# Shaping a nanobody against an Enterococcus MqsR toxin

The target is an Enterococcus MqsR family toxin from a type II toxin-antitoxin system, or possibly one domain of it: MVNAKPIDKKKIVKTFLVQLKTEVRAGNFRVIKRKSESRDYLREFGWTPSNFFDFLCENLTYEDWLNGPVNDLNGTPGNIWEFGKHINGIEFYIKIKEYSGVKCLSFHEARKPCVYHLKGK

The starting binder is a nanobody of 118 residues: QVQLVQSGGGLVQAGGSLRLSCAASVRIIFLQGIGWYRQAPGKQRELVADIRFLNRINYADSGKGRFTISRDNAKNTVYLQMNRLKPEDTAVYYCHALYGYRGTTEAWGQGTQVTVSS

Modelled complex:
């Protein structure tokens, strides 16, 4: 019946970015600290979690999209979204979980070049 | 706290060139802005050039076309290349950095004298 198209993916990502802004404005966000991460990039930037999500709302576009929505591999409800962003000459990787708000699961320098499937489209 | 250590400067004849350097105590990729101000005797401190977040570069009109700001992330250093210097460029030049979200905190370098003789 319905075929997936490149335009559909762009719309899906744009819709998520609108929802991200809505959740952030409502205060429904947090940053999850991962014990495996040796560097705290929010602290390095001097950002609170609120500052970080404000940064995302102001600066993420659909061209920054890497992957998602996909189910969380741990079986819990919600969608996983992945984005990349160059900040001051360094490429960062960003992983967000969307479920009753937004959670940042990862924010760190990319370990390998990110692939931006929607850039230029 | 962010510390900024300047080098370069000095006396130069009109038409000459100088390059100012400013080394930061932290990786400059984490700064919200970094750049240069200057203050001539009896004048207010004024912006010369800066690099703001996401690589947005600004130049004051007085040096536009003659001055170039650049950075080297590996060396944590920002540069101001000043060409075709004029006596009115004589001033103390200050490195300036902004950090924290939207630049709520600032730091200043120690200052370096630039003197352009006619």
């Amino acid at each position: 019946m319905v075929n997936a198209k490149p335009i559909d993916k762009k719309k899906i990502v744009k819709t998520f970015l609108v929802q991200l802004k809505t959740e952030v404005r409502a205060g429904n966000f947090r940053v999850i600290k991962r014990k495996s991460e040796s560097r705290d990039y929010l602290r390095e930037f001097g950002w609170t979690p609120s500052n970080f999500f404000d940064f995302l709302c102001e600066n993420l576009t659909y061209e920054d999209w890497l992957n998602g929505p996909v189910n969380d591999l741990n079986g819990t409800p919600g969608n996983i979204w992945e984005f990349g962003k160059h900040i001051n000459g360094i490429e960062f990787y960003i992983k967000i979980k969307e479920y009753s708000g937004v959670k940042c699961l990862s924010f760190h320098e990319a370990r390998k070049p990110c692939v931006y499937h929607l850039k230029g489209k | 706290q962010v510390q900024l250590v300047q080098s370069g400067g000095g006396l130069v004849q009109a038409g000459g060139s100088l390059r100012l350097s400013c080394a930061a105590s932290v990786r400059i990729i984490f700064l919200q802005g970094i750049g240069w101000y200057r203050q001539a005797p009896g004048k207010q401190r004024e912006l010369v050039a800066d690099i703001r977040f996401l690589n947005r570069i600004n130049y004051a009109d007085s040096g536009k076309g003659r001055f170039t700001i650049s950075r080297d992330n590996a060396k944590n250093t920002v540069y101001l290349q000043m060409n075709r210097l004029k006596p009115e460029d004589t001033a103390v030049y200050y490195c300036h950095a902004l950090y924290g979200y939207r630049g709520t905190t600032e730091a200043w370098g120690q200052g370096t004298q630039v003197t352009v003789s006619s």

The site on the target combines a helical region, bearing Tyr41, Phe45, Phe55 and Glu58, with strands that carry Lys85, Ile87 and Ile90. Loops contribute Trp47 and Asn88. The nanobody reaches this surface with its three binding loops, CDR1, CDR2 and CDR3, and a little of its framework. Numbering is sequential along each chain and follows no antibody scheme.

Nothing here is measured in a lab: structures are computed, and each effect is judged by how a model rates the interface. Each candidate adds a mutation to the reference, the best design so far, beginning with the starting nanobody.

## First contacts across the three loops

What does p.Tyr101Arg do in CDR3, where the binder's tyrosine lies against target Trp47, Asn51, Asp54 and Phe55 and hydrogen-bonds to Glu58 and the Phe55 backbone? Predicted binding becomes much weaker, and the candidate cannot be placed with confidence. Arginine might seem suited to the nearby acidic residues, but its charge probably cannot make up for a ring that both packs and donates a hydrogen bond.

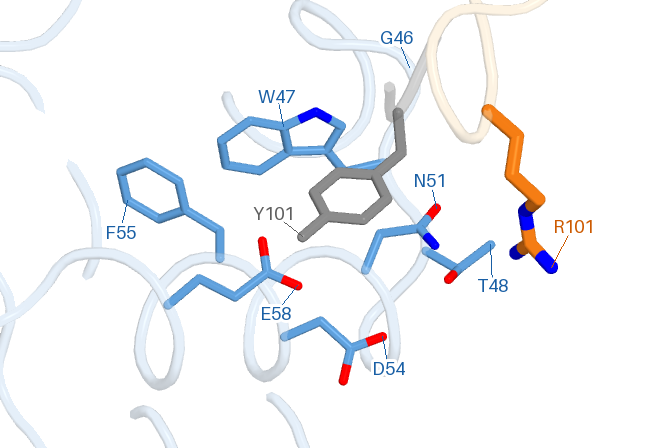
The mutation p.Tyr101Arg is laid onto the reference pose, with the old side chain gray, the new one orange and target residues, including Trp47, Asp54, Phe55 and Glu58, blue. These views use one predicted model apiece and draw its polar contacts as dashes; the text counts only contacts that most of the models share.

In CDR1, Leu31 hydrogen-bonds through its backbone to target Asn88, so how does p.Leu31Ser fare? It weakens predicted binding and leaves no reliable pose. Serine has the same backbone, so that bond alone does not explain the result; the leucine side chain may help hold the loop in shape.

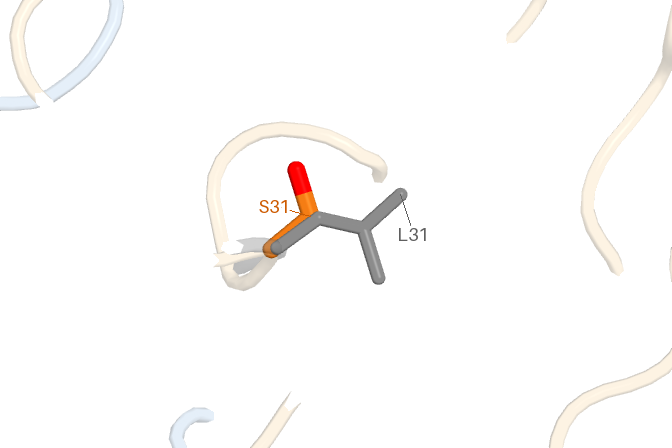
The mutation p.Leu31Ser is shown with no target residue close enough to draw.

Phe53 in CDR2 nestles among target Phe45, Trp47, Phe55 and Ile87. What follows when p.Phe53Tyr adds a hydroxyl to its ring? Binding is predicted to be weaker, and the binder's placement becomes uncertain. This hydrophobic patch likely has little room for a longer side chain and little to offer a polar tip.

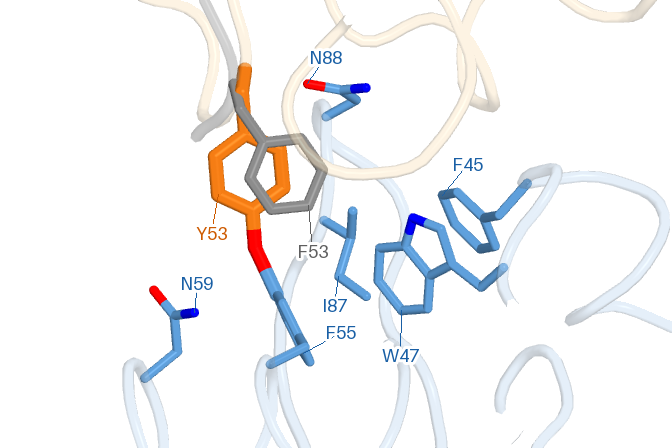
The mutation p.Phe53Tyr appears among target Phe45, Trp47, Phe55, Asn59, Ile87 and Asn88.

How about p.Phe30Leu, which replaces the CDR1 ring that rests on target Tyr41, Glu44 and Phe45? The result is weaker predicted binding, with no dependable model of the complex. Leucine is still hydrophobic, but a broad, flat ring probably fits these aromatic neighbours better.

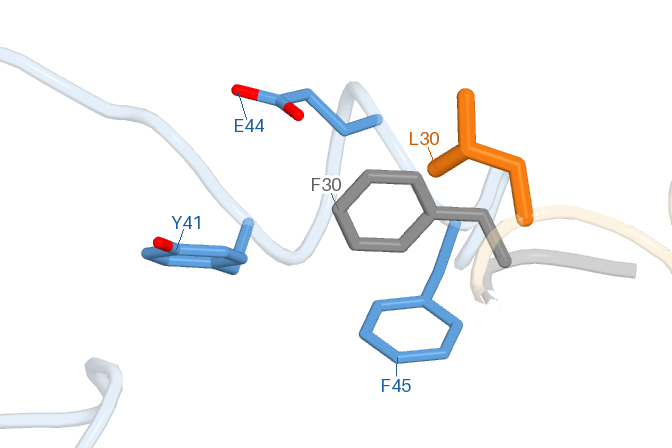
The mutation p.Phe30Leu is drawn beside target Tyr41, Glu44 and Phe45.

## Gly100 in CDR3 and Leu31 in CDR1

The binder's Gly100 only grazes target Phe45, Gly46 and Trp47. What happens when p.Gly100Met gives it a flexible, hydrophobic side chain? Predicted binding weakens sharply, and no convincing pose emerges. There may be no space for a side chain, or the loop may need a backbone bend that glycine makes most easily.

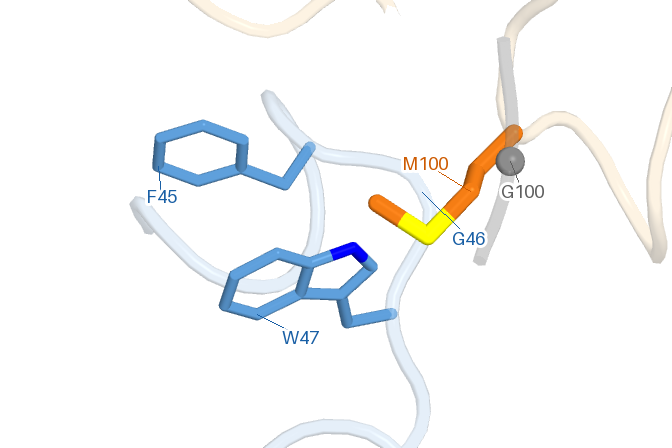
The mutation p.Gly100Met is overlaid on the reference pose near target Phe45, Gly46 and Trp47.

Does p.Gly100Tyr, which offers a ring to the same lightly touched target residues, behave any differently? Here too the prediction is much weaker binding, without a trustworthy pose. Since a flexible chain and an aromatic ring fare alike, the likely cause is added bulk or the loss of glycine's backbone freedom.

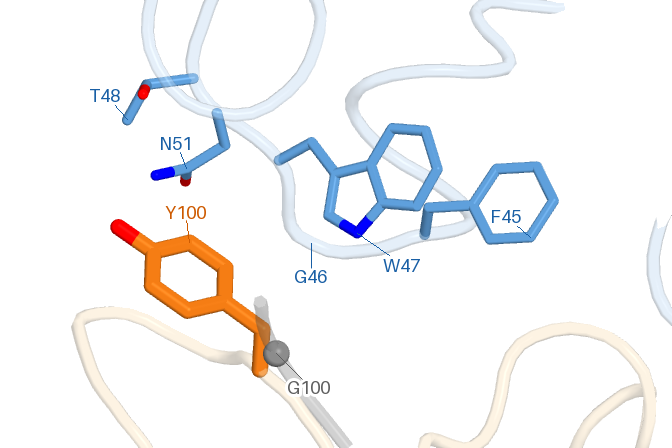
The mutation p.Gly100Tyr is laid onto the reference pose with target Phe45, Gly46, Trp47, Thr48 and Asn51.

Back at binder Leu31, whose backbone bonds to target Asn88, what comes of the long, charged side chain of p.Leu31Arg? This candidate has far weaker predicted binding and no well-defined placement. Together with the serine result, this suggests that the position needs hydrophobic character, with charge and extra length especially costly. The starting design remains the reference.

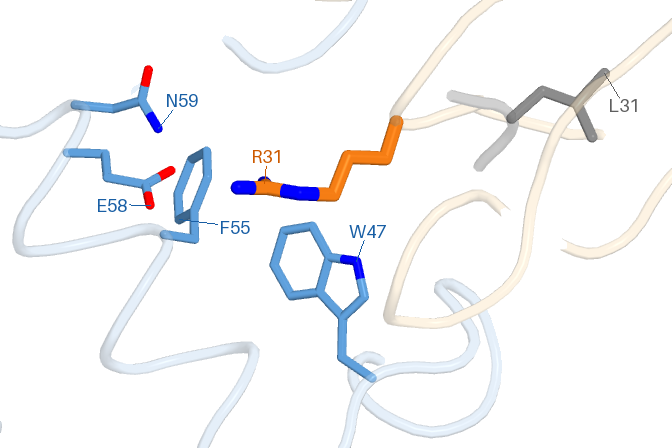
The mutation p.Leu31Arg is overlaid on the reference pose with target Trp47, Phe55, Glu58 and Asn59.

## Along CDR3

The binder's Tyr99 makes no lasting contact with the target. What is the effect of enlarging its ring with p.Tyr99Trp? Predicted binding is stronger, and this candidate becomes the reference. Trp99 lies against target Phe45 and Gly46 and hydrogen-bonds to the Glu44 backbone. The indole probably reaches a surface that tyrosine does not settle on, offering both a wide face for packing and an NH group for a backbone carbonyl.

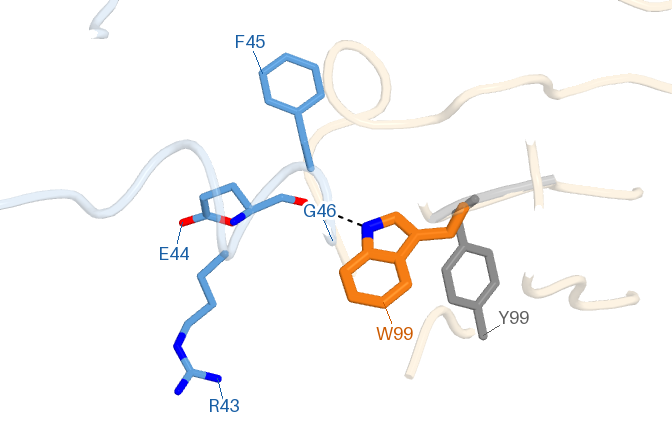
The mutation p.Tyr99Trp is shown with target Arg43, Glu44, Phe45 and Gly46.

With Trp99 carried forward, binder Tyr101 still touches target Trp47, Asn51, Asp54 and Phe55, and bonds to Glu58 and the Phe55 backbone. How does the interface respond to p.Tyr101Glu? A large drop in predicted binding follows, and the pose is no longer reliable. Glutamate gives up the ring and is probably repelled by Asp54 and Glu58. Because arginine also fares badly here, the lost tyrosine is the likeliest common cause.

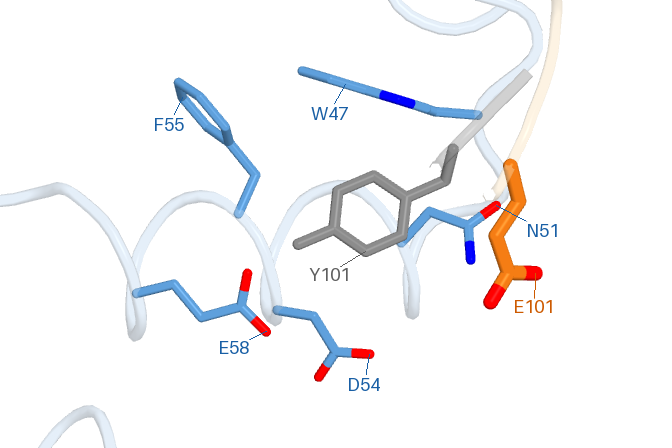
The mutation p.Tyr101Glu appears with target Trp47, Asn51, Asp54, Phe55 and Glu58.

And what does an acidic side chain do further along the loop, where p.Thr105Glu replaces a threonine with no steady hold on the target? Predicted binding is about the same, so the mutation is not kept. Glu105 also stays free of the target, although binder Ile29 picks up packing against target Asn88. The charge is presumably tolerated because it sits outside the interface.

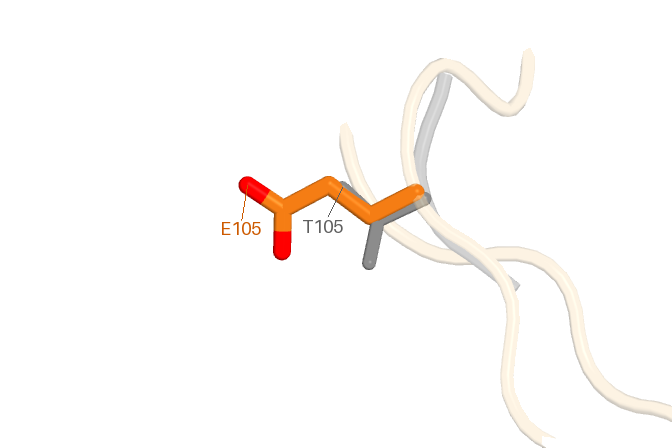
The mutation p.Thr105Glu is shown with no target residue within drawing distance.

## CDR2 and CDR1 around target Ile87 and Asn88

Arg52 in CDR2 merely brushes target Asn88. Does exchanging one positive residue for another, p.Arg52Lys, make a difference? Predicted binding hardly moves, and the reference keeps arginine. Lysine touches Asn88 just as lightly, which suggests that the interface does not depend on arginine's particular shape.

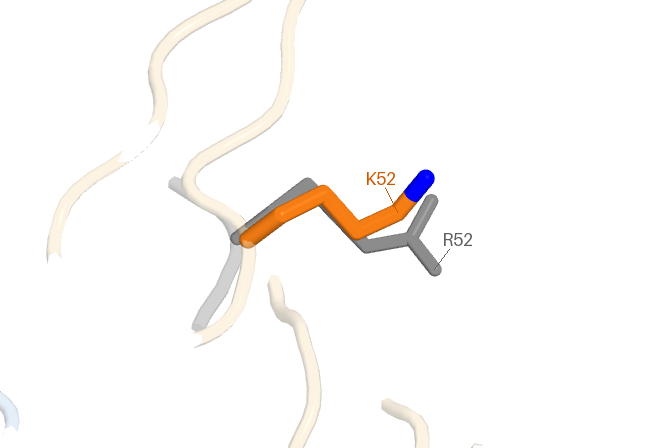
The mutation p.Arg52Lys is drawn with no target residue near enough to include.

What does p.Leu31Ser do now that the reference contains Trp99, with the Leu31 backbone still bonded to target Asn88? Once again, binding is predicted to weaken. Ser31 retains the backbone bond, but binder Trp99 loses its hydrogen bond to target Glu44 and its packing on Phae45 and Gly46. Leucine may therefore support the arrangement of neighbouring loops, so that its removal is felt in CDR3.

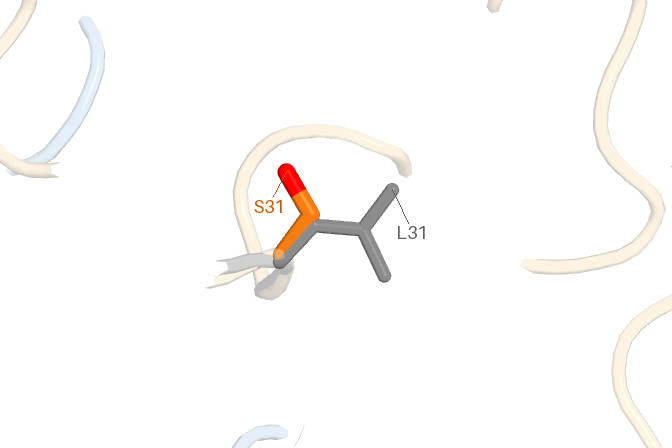
The mutation p.Leu31Ser appears with no target residue close enough to draw.

Binder Phe53 now sits against target Trp47, Phe55 and Ile87. What happens when p.Phe53Ile trades its ring for a smaller, branched side chain? Predicted binding becomes much stronger, making this candidate the new reference. Ile53 keeps the same partners, while its neighbour Leu54 gains packing on target Phe55, Asn59 and Lys85 and gives up a backbone hydrogen bond to Asn88. A compact hydrophobic residue probably lets CDR2 settle more snugly, a reading that also fits the setback with the larger, more polar tyrosine.

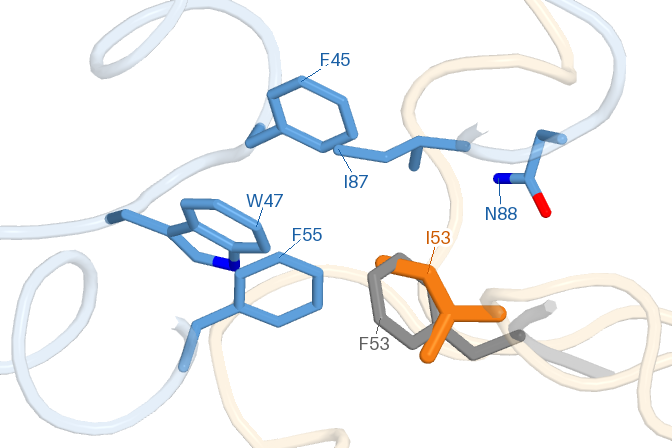
The mutation p.Phe53Ile is shown among target Phe45, Trp47, Phe55, Ile87 and Asn88.

In this reference, which carries Ile53 and Trp99, Ile29 of CDR1 leans on target Ile90 and bonds through its backbone to Asn88. How does trimming it by a carbon, p.Ile29Val, turn out? There is no appreciable change in predicted binding, and Ile29 stays. Valine preserves those contacts, and binder Leu54 regains its backbone bond to Asn88. Either branched side chain seems large enough to reach Ile90.

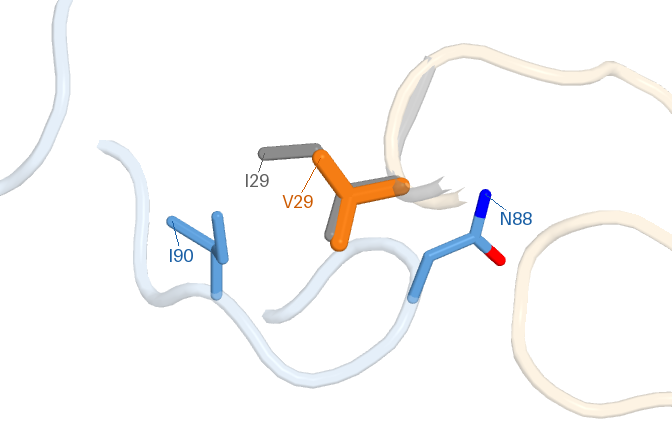
The mutation p.Ile29Val is drawn beside target Asn88 and Ile90.

Binder Leu54 lies across target Phe55, Asn59, Lys85 and Ile87. What results from p.Leu54Asn, which puts a polar side chain of similar size there? The candidate is predicted to bind much more weakly and is set aside. Asn54 makes a backbone hydrogen bond to Asn88, but the leucine's packing is gone, and binder Ile53 also loses contact with target Trp47, Phe55 and Ile87. The two CDR2 residues appear to work as a hydrophobic unit, whose loss a backbone bond cannot repay.

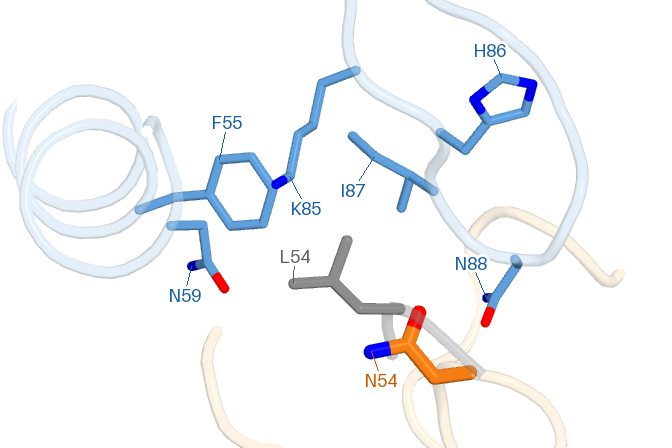
The mutation p.Leu54Asn appears with target Phe55, Asn59, Lys85, His86, Ile87 and Asn88.

## CDR3 beside target Glu44 to Gly46

Binder Trp99 covers target Phe45 and Gly46 and bonds to the Glu44 backbone. Glutamine can also donate a hydrogen bond, so what does p.Trp99Gln do? It gives weaker predicted binding, and the reference is unchanged. Gln99 forms no persistent contact, and binder Ile53 loses touch with target Phe55. Since neither glutamine nor tyrosine engages this surface, tryptophan's large, rigid face is probably what holds its donor in place.

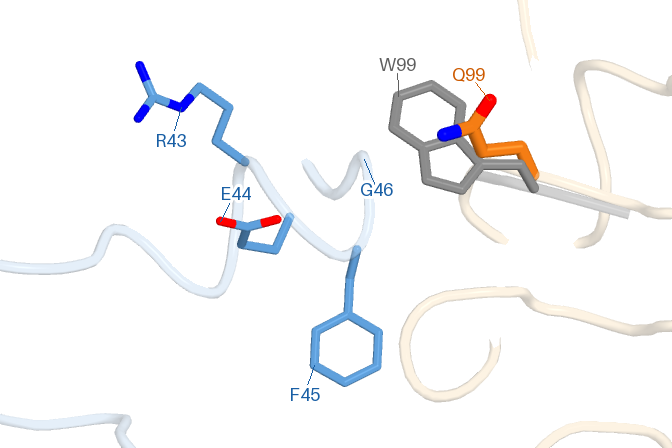
The mutation p.Trp99Gln is shown with target Arg43, Glu44, Phe45 and Gly46.

## The whole interface

The best design combines p.Phe53Ile and p.Tyr99Trp. Its interface is modelled with confidence, and its predicted binding is much stronger than that of the starting nanobody.

Its sequence is: QVQLVQSGGGLVQAGGSLRLSCAASVRIIFLQGIGWYRQAPGKQRELVADIRILNRINYADSGKGRFTISRDNAKNTVYLQMNRLKPEDTAVYYCHALWGYRGTTEAWGQGTQVTVSS

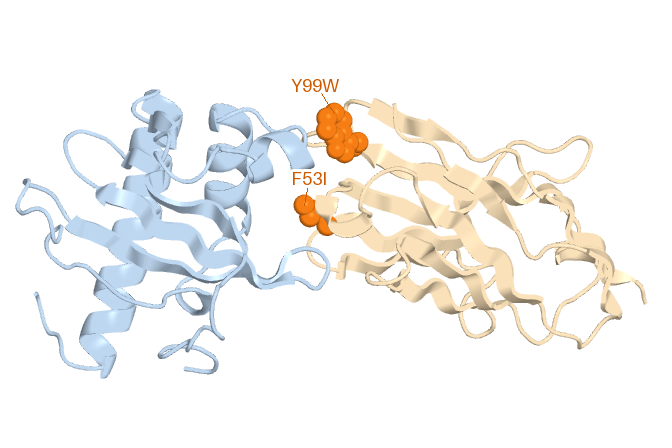
The final complex shows the target in pale blue and the binder in pale orange, with the changed side chains, Ile53 and Trp99, as orange spheres.

The predictions favor a binder that fits closely over the target's aromatic and hydrophobic residues. In CDR2, that means a compact, branched Ile53 on target Trp47, Phe55 and Ile87, with a nonpolar Leu54 beside it. Elsewhere in the binder they favor rings: Phe30 by target Tyr41 and Phe45, Trp99 over Phe45 and Gly46, and Tyr101 against Trp47 and Phe55, the last two also making hydrogen bonds.

Polar contacts surround this core. Target Asn88 meets the backbones of binder Ile29 and Leu31, as well as framework Arg71 and Asn73. Binder Arg56 hydrogen-bonds to target Asn59, and binder Arg102 forms a salt bridge with target Glu58, although no candidate tests these arginines or the framework.

The predictions tolerate valine at binder position 29, lysine at 52 and glutamate at 105. They favor keeping Gly100 and Leu31, despite their modest direct contacts, and avoiding bulk at 100, charge in place of Tyr101, a ring at 53, and polar side chains at 31 or 54.